# Side-chain changes in a minibinder against glutathione peroxidase

The target is a glutathione peroxidase from the fabid plants, possibly a single domain of it.

Target sequence: MTTKDPKSVYDFVVKDAKGDDVDLSFYKGKVLLIVNVASQCGLTNSNYTELNQLYDKYKDQGLEILAFPCNQFGKQEPESNDKIVDFVCSRFKSEFPIFDKIEVNGDNSAPLYKFLKLGKWGIFGDDIQWNFSKFVVDKNGQVVGRYYPTTSPLSLERDIHQLLGIS

The starting design is a helical minibinder of 68 residues: MSIEEIKEAIIELFRQAEEMAEEAGKEDEKEFAKEMVQAVKNTEDERELRRLLILARGMMRQMEEEQQ

Predicted structure:
């Protein structure tokens, strides 16, 4: 966490897959879909396929997808960032950014995820349940939706379409 | 509830979800449910198990909605 009292996702700096800083204020004005991902999960194929479909349809209308590899659930993301990016690009041809591998639960969880878990109240309000948990962030950097891993990316399309302001 | 009772409840839900996914022709969801049964068996931490219970219940609700 880069500030004492963060007000939006734009208050955070994260690492890209090469370890370089990315200030999330870069994404101001976009609707964000933030997902913790894994390469070796039973949900991997369907989620990447549908995330790509959603991105292809809406990226030019202001949707951005931020994918954060995480090895905390079943140890299903064990490889280095380089291998994760190679796998995702070669297997799924994904074009949205893949960031540095992080933790999303526990004392060493990424500050962004501590904020996401507190922003929009979820059913239990704190921990990520498994791979492919999803947060939707509006154009003002506010968390407006939190979804279970089993919620498909395409099922979010109506909500994303409305948030983009294109009805 | 004991750890074993929590585990058995979660396993039952994921086995029901597996059966529903198979009937719906949803291969990825079927394989995920099978994966989750094994993950639950290998988990001893109560906080993790309660998160998995929430996930299992959510998956069952999703599968039930999609059957109709």
């Amino acid at each position: 966490m880069t500030t004492k009292d963060p007000k939006s996702v734009y208050d955070f700096v994260v690492k890209d897959a090469k370890g370089d800083d990315v200030d999330l204020s870069f994404y101001k004005g976009k609707v964000l879909l933030i997902v913790n991902v894994a390469s070796q999960c039973g949900l991997t194929n369907s989620n990447y396929t549908e995330l790509n479909q959603l991105y292809d349809k809406y990226k030019d209308q202001g949707l951005e997808i931020l994918a954060f590899p995480c090895n905390q659930f079943g140890k299903q993301e064990p490889e280095s960032n380089d291998k994760i990016v190679d796998f995702v690009c070669s297997r799924f041809k994904s074009e949205f950014p893949i960031f540095d591998k992080i933790e999303v639960n526990g004392d060493n969880s990424a500050p962004l995820y501590k904020f996401l878990k507190l922003g929009k109240w979820g059913i239990f309000g704190d921990d990520i349940q498994w791979n492919f948990s999803k947060f939707v962030v509006d154009k003002n950097g506010q968390v407006v939706g939190r979804y279970y891993p089993t919620t498909s990316p395409l099922s979010l399309e109506r909500d994303i379409h409305q948030l983009l302001g294109i009805s | 509830m004991s750890i074993e009772e929590i585990k058995e409840a979660i396993i039952e839900l994921f086995r029901q979800a597996e059966e529903m996914a198979e009937e719906a022709g949803k291969e990825d969801e079927k394989e995920f449910a099978k994966e989750m049964v094994q993950a639950v068996k290998n988990t001893e931490d109560e906080r993790e198990l309660r998160r998995l219970l929430i996930l299992a219940r959510g998956m069952m609700r999703q599968m039930e909605e999609e059957q109709q």

The site is mostly loops, taking in target residues Cys41 to Ser46, Gln76, Asp127 to Trp130, and Tyr148 to Thr150. The binder faces them with its second and third helices. All structures and binding outcomes here are computed predictions, not measurements. Each mutant is built on the incumbent, the best design so far, and compared with it.

## R51K+L52S

With R51K+L52S, predicted affinity falls sharply. In the incumbent, binder Arg51 forms a salt bridge with target Asp127 and a hydrogen bond to the target's Ile128 backbone, while binder Leu52 lies against target Trp130. The mutant cannot be placed reliably. Lysine's shorter reach and serine's loss of hydrophobic surface could both contribute.

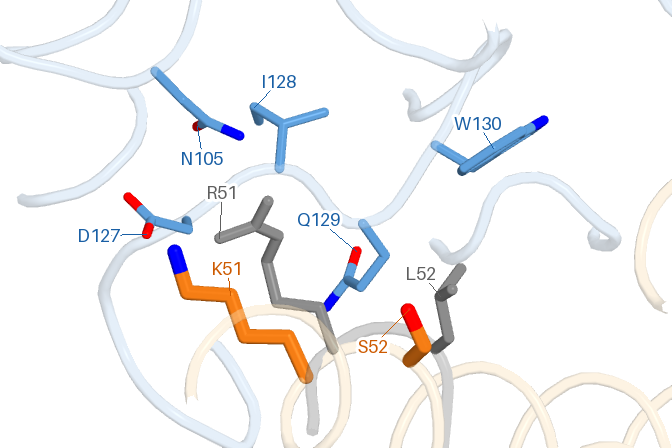
R51K+L52S laid onto the incumbent's pose near target Asp127, Ile128 and Trp130, with old side chains gray, new ones orange and target residues blue. Only one of the repeated predictions is pictured each time, with dashes for its possible hydrogen bonds; some don't hold up in repeat predictions, and the text doesn't count them.

## D28E

Carrying D28E, the binder is predicted to bind better. Binder Asp28, in helix 2, hydrogen-bonds to the backbone of target Ser46, whereas Glu28 bonds to its side chain. The extra methylene probably helps the carboxylate reach the hydroxyl. Binder Ile54 and Leu55 also gain contact with target Gln129. This mutant becomes the incumbent.

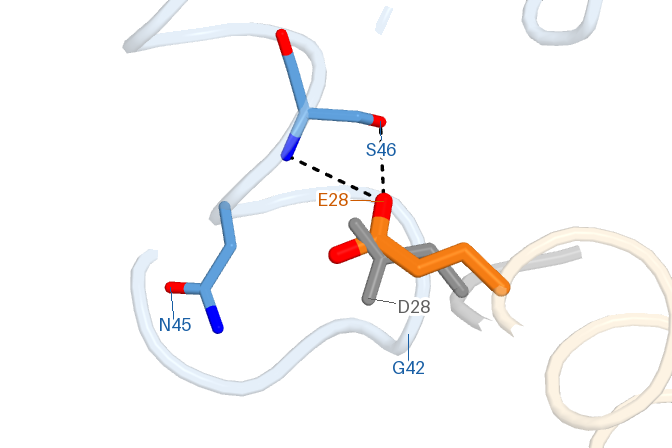
D28E beside target Gly42, Asn45 and Ser46.

## G58A+Q62E

With G58A+Q62E, the modelled binder grips the target better. Binder Gly58 only grazes target Tyr148, but Ala58 rests against it. Binder Gln62 hydrogen-bonds to target Thr150 alone, while Glu62 bonds to both Thr150 and Thr151.

Elsewhere, binder Arg51 picks up its intermittent bond to the target's Ile128 backbone, while binder Ile54, Leu55 and Arg61 lose contacts with target Phe124, Gln129 and Tyr148, respectively. Alanine may fill a gap and steady the helix, and a carboxylate suits two hydroxyls, but neither change is tested alone. Both carry forward.

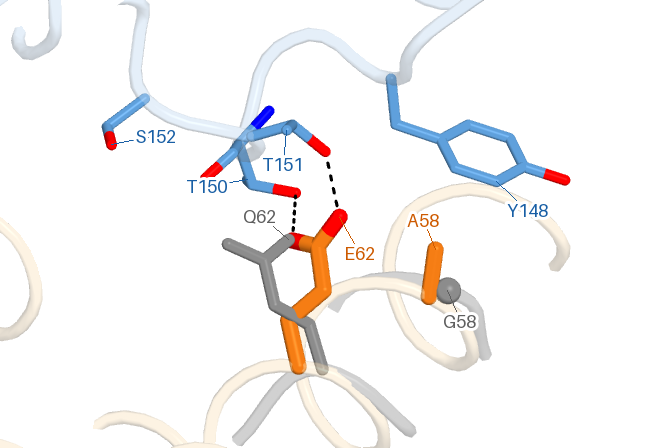
G58A+Q62E beside target Tyr148, Thr150 and Thr151.

## A39L+R51K

After A39L+R51K, the binder is expected to bind far more loosely. Binder Leu39 touches target Trp130, as alanine does. Binder Lys51, however, only brushes the loop around target Asp127, losing arginine's salt bridge and backbone bond. That suggests positive charge alone cannot replace the guanidinium group, though Leu39 may share the blame.

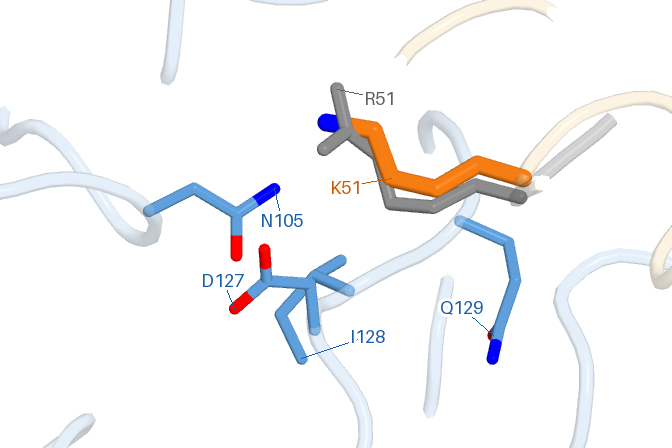
R51K beside target Asn105, Asp127, Ile128 and Gln129.

## E62M

For E62M, the affinity prediction is a decline from the incumbent. Binder Met62 still lies against target Thr150 but loses the hydrogen bonds to it and Thr151. Because this is a single change, it is good evidence that these threonines prefer a polar partner.

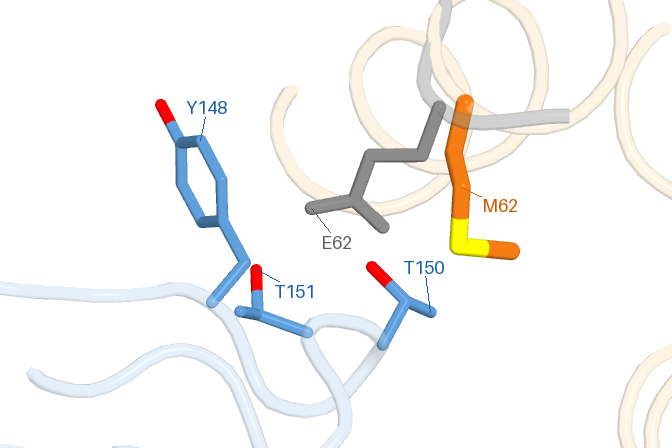
E62M beside target Tyr148, Thr150 and Thr151.

## M59K+E62F

With M59K+E62F, computed affinity drops steeply. Binder Phe62 gives up glutamate's hydrogen bonds and scarcely reaches target Thr150. Binder Lys59 keeps methionine's contact with that threonine, but may pay a price for partly burying its charge.

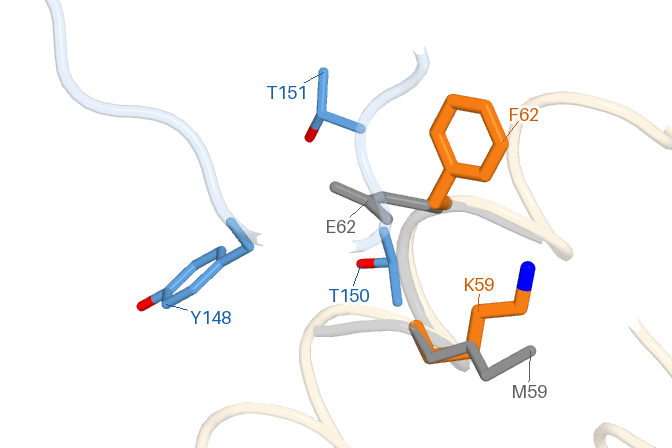
M59K+E62F beside target Tyr148, Thr150 and Thr151.

## E48D+L55V+A58E+E62Q

Carrying E48D+L55V+A58E+E62Q, the binder is badly impaired in predicted binding. Binder Leu55 spans target Trp130 and Pro149, whereas the shorter Val55 rests only on target Gln129. Binder Asp48 loses a marginal contact with target Trp130, and binder Arg51 loses its backbone bond. The binder's Glu58 and Gln62 keep their predecessors' contacts. Lost hydrophobic packing at position 55 is a plausible cause, though it is not isolated.

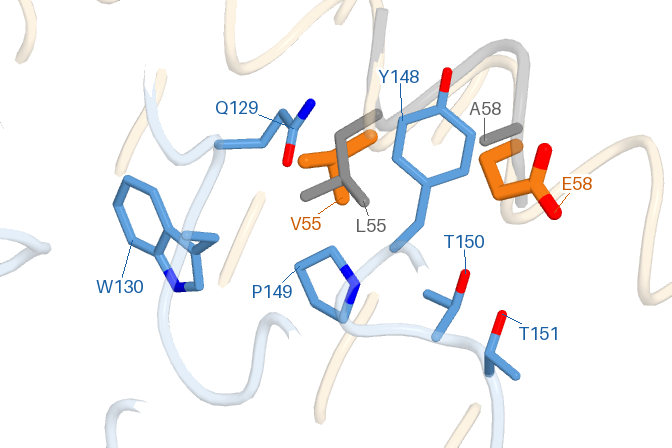
L55V+A58E beside target Gln129, Trp130, Tyr148 and Pro149.

## L52F+L55F+M59Q+E62L

With L52F+L55F+M59Q+E62L, the predicted grip is much worse. No trustworthy pose emerges, so there are no new contacts to read. Two rigid phenylalanines may crowd target Trp130 where the binder's leucines fit, and binder Leu62 has no side-chain group for bonding to the target's threonines.

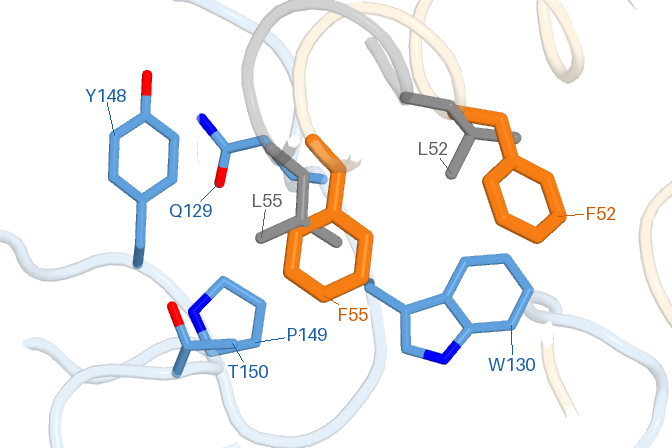
L52F+L55F with target Gln129, Trp130 and Pro149.

## E29L+M36Q+V37I+A39F

After E29L+M36Q+V37I+A39F, the binder is expected to bind tighter. Binder Phe39 keeps alanine's contact with target Trp130 and extends to target Gly74. Binder Gln36 stays against that tryptophan, Leu29 now grazes target Leu43, and binder position 37 remains off the interface. Binder Leu55 regains target Gln129, while binder Glu35 loses its bond to target Gln76.

Glycine leaves backbone exposed for a flat ring to cover, so Phe39 is an attractive explanation, but the credit belongs to the set. All four changes enter the incumbent.

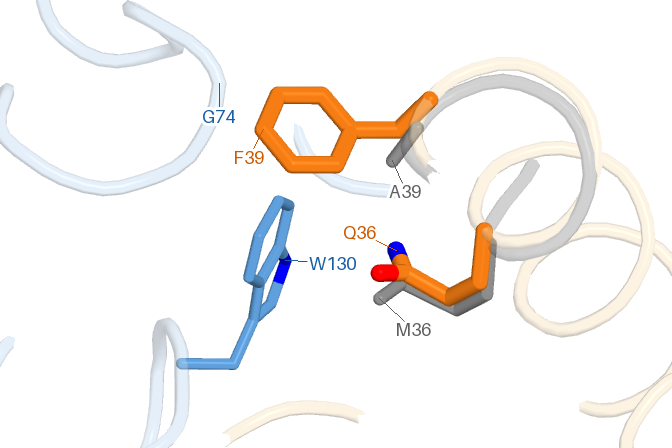
M36Q+A39F beside target Gly74 and Trp130.

## E12S

For E12S, predicted affinity shows no real departure from the incumbent. Binder position 12 sits in helix 1, where neither side chain makes lasting contact with the target. The change is not kept.

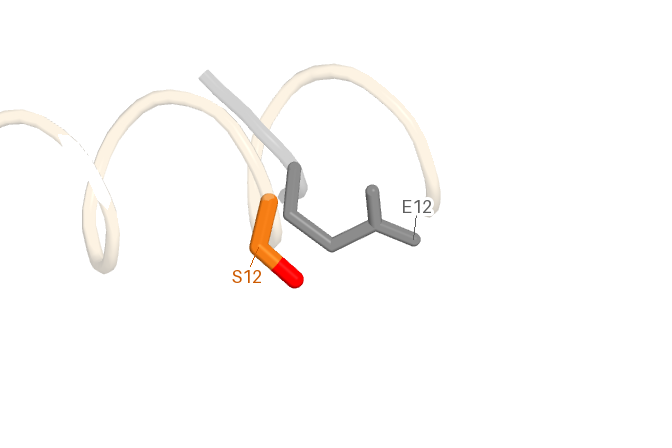
E12S, with no target residue close enough to draw.

## F32I+E35P+Q36H+L55N

With F32I+E35P+Q36H+L55N, modelled affinity falls a long way. In the incumbent, binder Phe32 nestles among target Cys41, Leu43, Trp130 and Thr150, and binder Glu35 bonds to the backbone of target Gly42. The mutant has no dependable pose. Removing the ring, putting proline into helix 2 and making binder position 55 polar could each hurt.

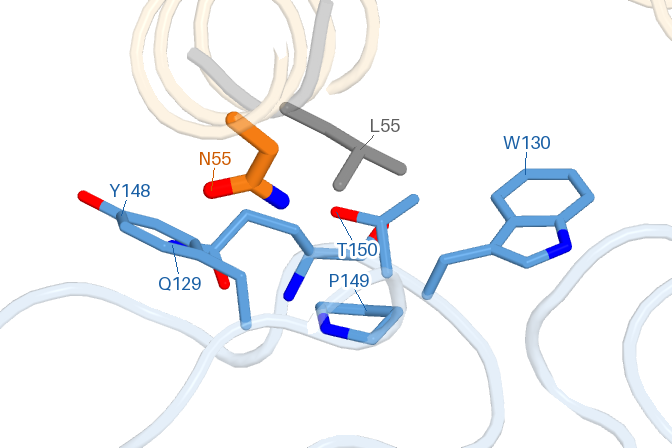
L55N laid onto the incumbent's pose near target Gln129, Trp130 and Pro149.

## I10S+E12S

Carrying I10S+E12S, the binder is essentially unchanged in predicted binding. Neither helix 1 position engages the target before or after. Binder Phe39 gains contact with target Gln76 and binder Leu55 loses target Gln129, with no evident net effect. The incumbent stays.

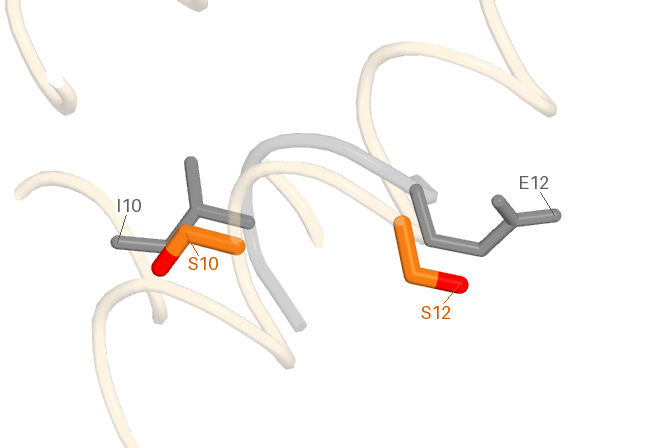
I10S+E12S, with no target residue within drawing range.

## E35G+E48L+I54W+L55M

With E35G+E48L+I54W+L55M, the binder is predicted to hold the target far less well. Its placement is too uncertain for contacts to explain why. Binder Gly35 lacks the side chain that bonds to target Gly42 and may loosen the helix. Tryptophan may also be too bulky where binder Ile54 fits against target Gln129 and Tyr148.

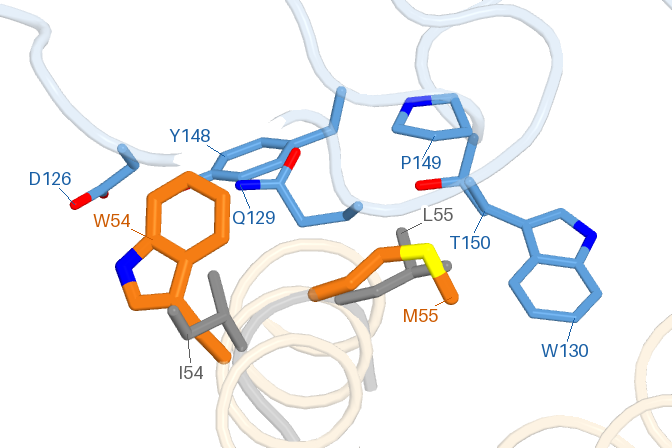
I54W+L55M laid onto the incumbent's pose near target Gln129, Trp130 and Tyr148.

## Q67A

After Q67A, the binder is expected to bind much as before. Binder position 67 lies at the end of helix 3, and neither residue there has a persistent target contact. Glutamine is retained.

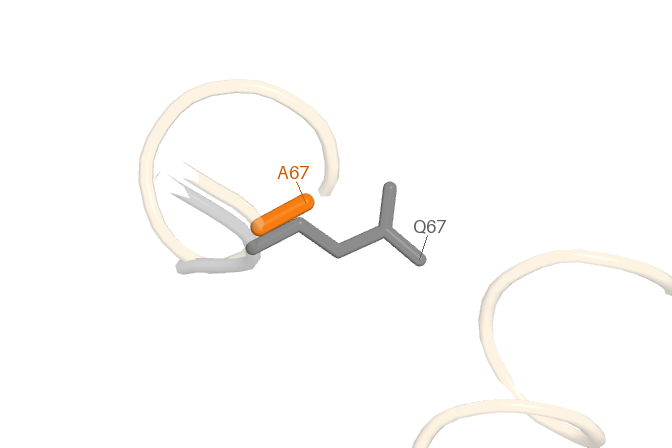
Q67A, with no target residue near enough to show.

## E28Y+R51M+L55D+E62Q

For E28Y+R51M+L55D+E62Q, the affinity prediction is a large decline. Without a credible pose, the reasons are guesses from chemistry. Binder Asp55 would put a charge against target Trp130 and Pro149, binder Met51 removes the positive charge beside target Asp127, and binder Tyr28 replaces the carboxylate that holds target Ser46.

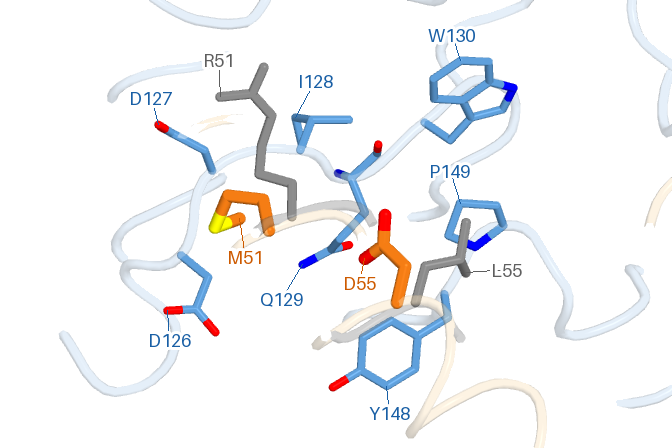
R51M+L55D laid onto the incumbent's pose near target Asp127, Gln129, Trp130 and Pro149.

## E28D+F39W+L55S+E62N

With E28D+F39W+L55S+E62N, predicted affinity falls heavily. Binder Asp28 still bonds to target Ser46, though not to its backbone, and binder Trp39 keeps phenylalanine's contacts. Binder Ser55 bonds to the target's Gln129 backbone but abandons Trp130 and Pro149. Binder Asn62 keeps target Thr151 and trades Thr150 for Tyr148.

The pose also shifts. Binder Leu29, Met59 and Met63 gain contacts around target Pro149 and Thr150, while binder Arg51 leaves target Asp127 and Gln129, and binder Ile54 leaves the latter too. The new contacts apparently do not repay those lost, and the incumbent stands.

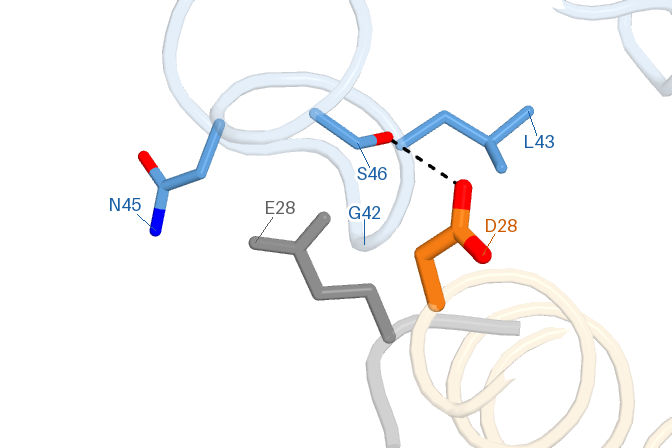
E28D beside target Gly42, Leu43, Asn45 and Ser46.

## The resulting design and what the target wants

The best design overall carries D28E+E29L+M36Q+V37I+A39F+G58A+Q62E. It is predicted to bind far better than the start, with a confidently modelled interface.

Final sequence: MSIEEIKEAIIELFRQAEEMAEEAGKEELKEFAKEQIQFVKNTEDERELRRLLILARAMMREMEEEQQ

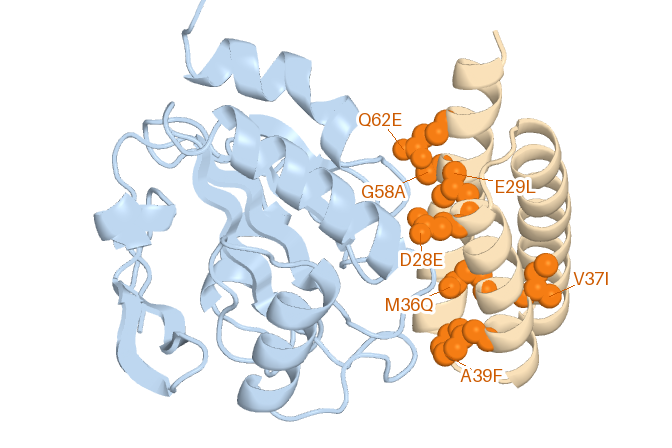
The final complex, with the target pale blue, the binder pale orange and side chains that differ from the start as orange spheres.

The predictions favor a largely hydrophobic cradle around target Trp130, built from binder Phe32, Phe39, Leu52 and Leu55, with Gln36 alongside. Every mutant replacing Leu55 fares far worse, although each carries other changes too. Next to the cradle, binder Ile54 and the small Ala58 cover target Tyr148, and binder Met59 covers target Thr150.

Around the rim, they favor long polar side chains: binder Glu28 for target Ser46, Glu35 for target Gly42, Arg51 for target Asp127, and Glu62 for target Thr150 and Thr151. The evidence is cleanest at binder positions 28 and 62, where single changes test the choice.

They argue against a nonpolar residue at binder position 62. From combined changes only, they also disfavor shrinking, enlarging or adding polarity at 52 and 55, replacing Arg51, and putting helix breakers at 35. The changes tried at binder positions 10, 12 and 67, away from the target, make little predicted difference.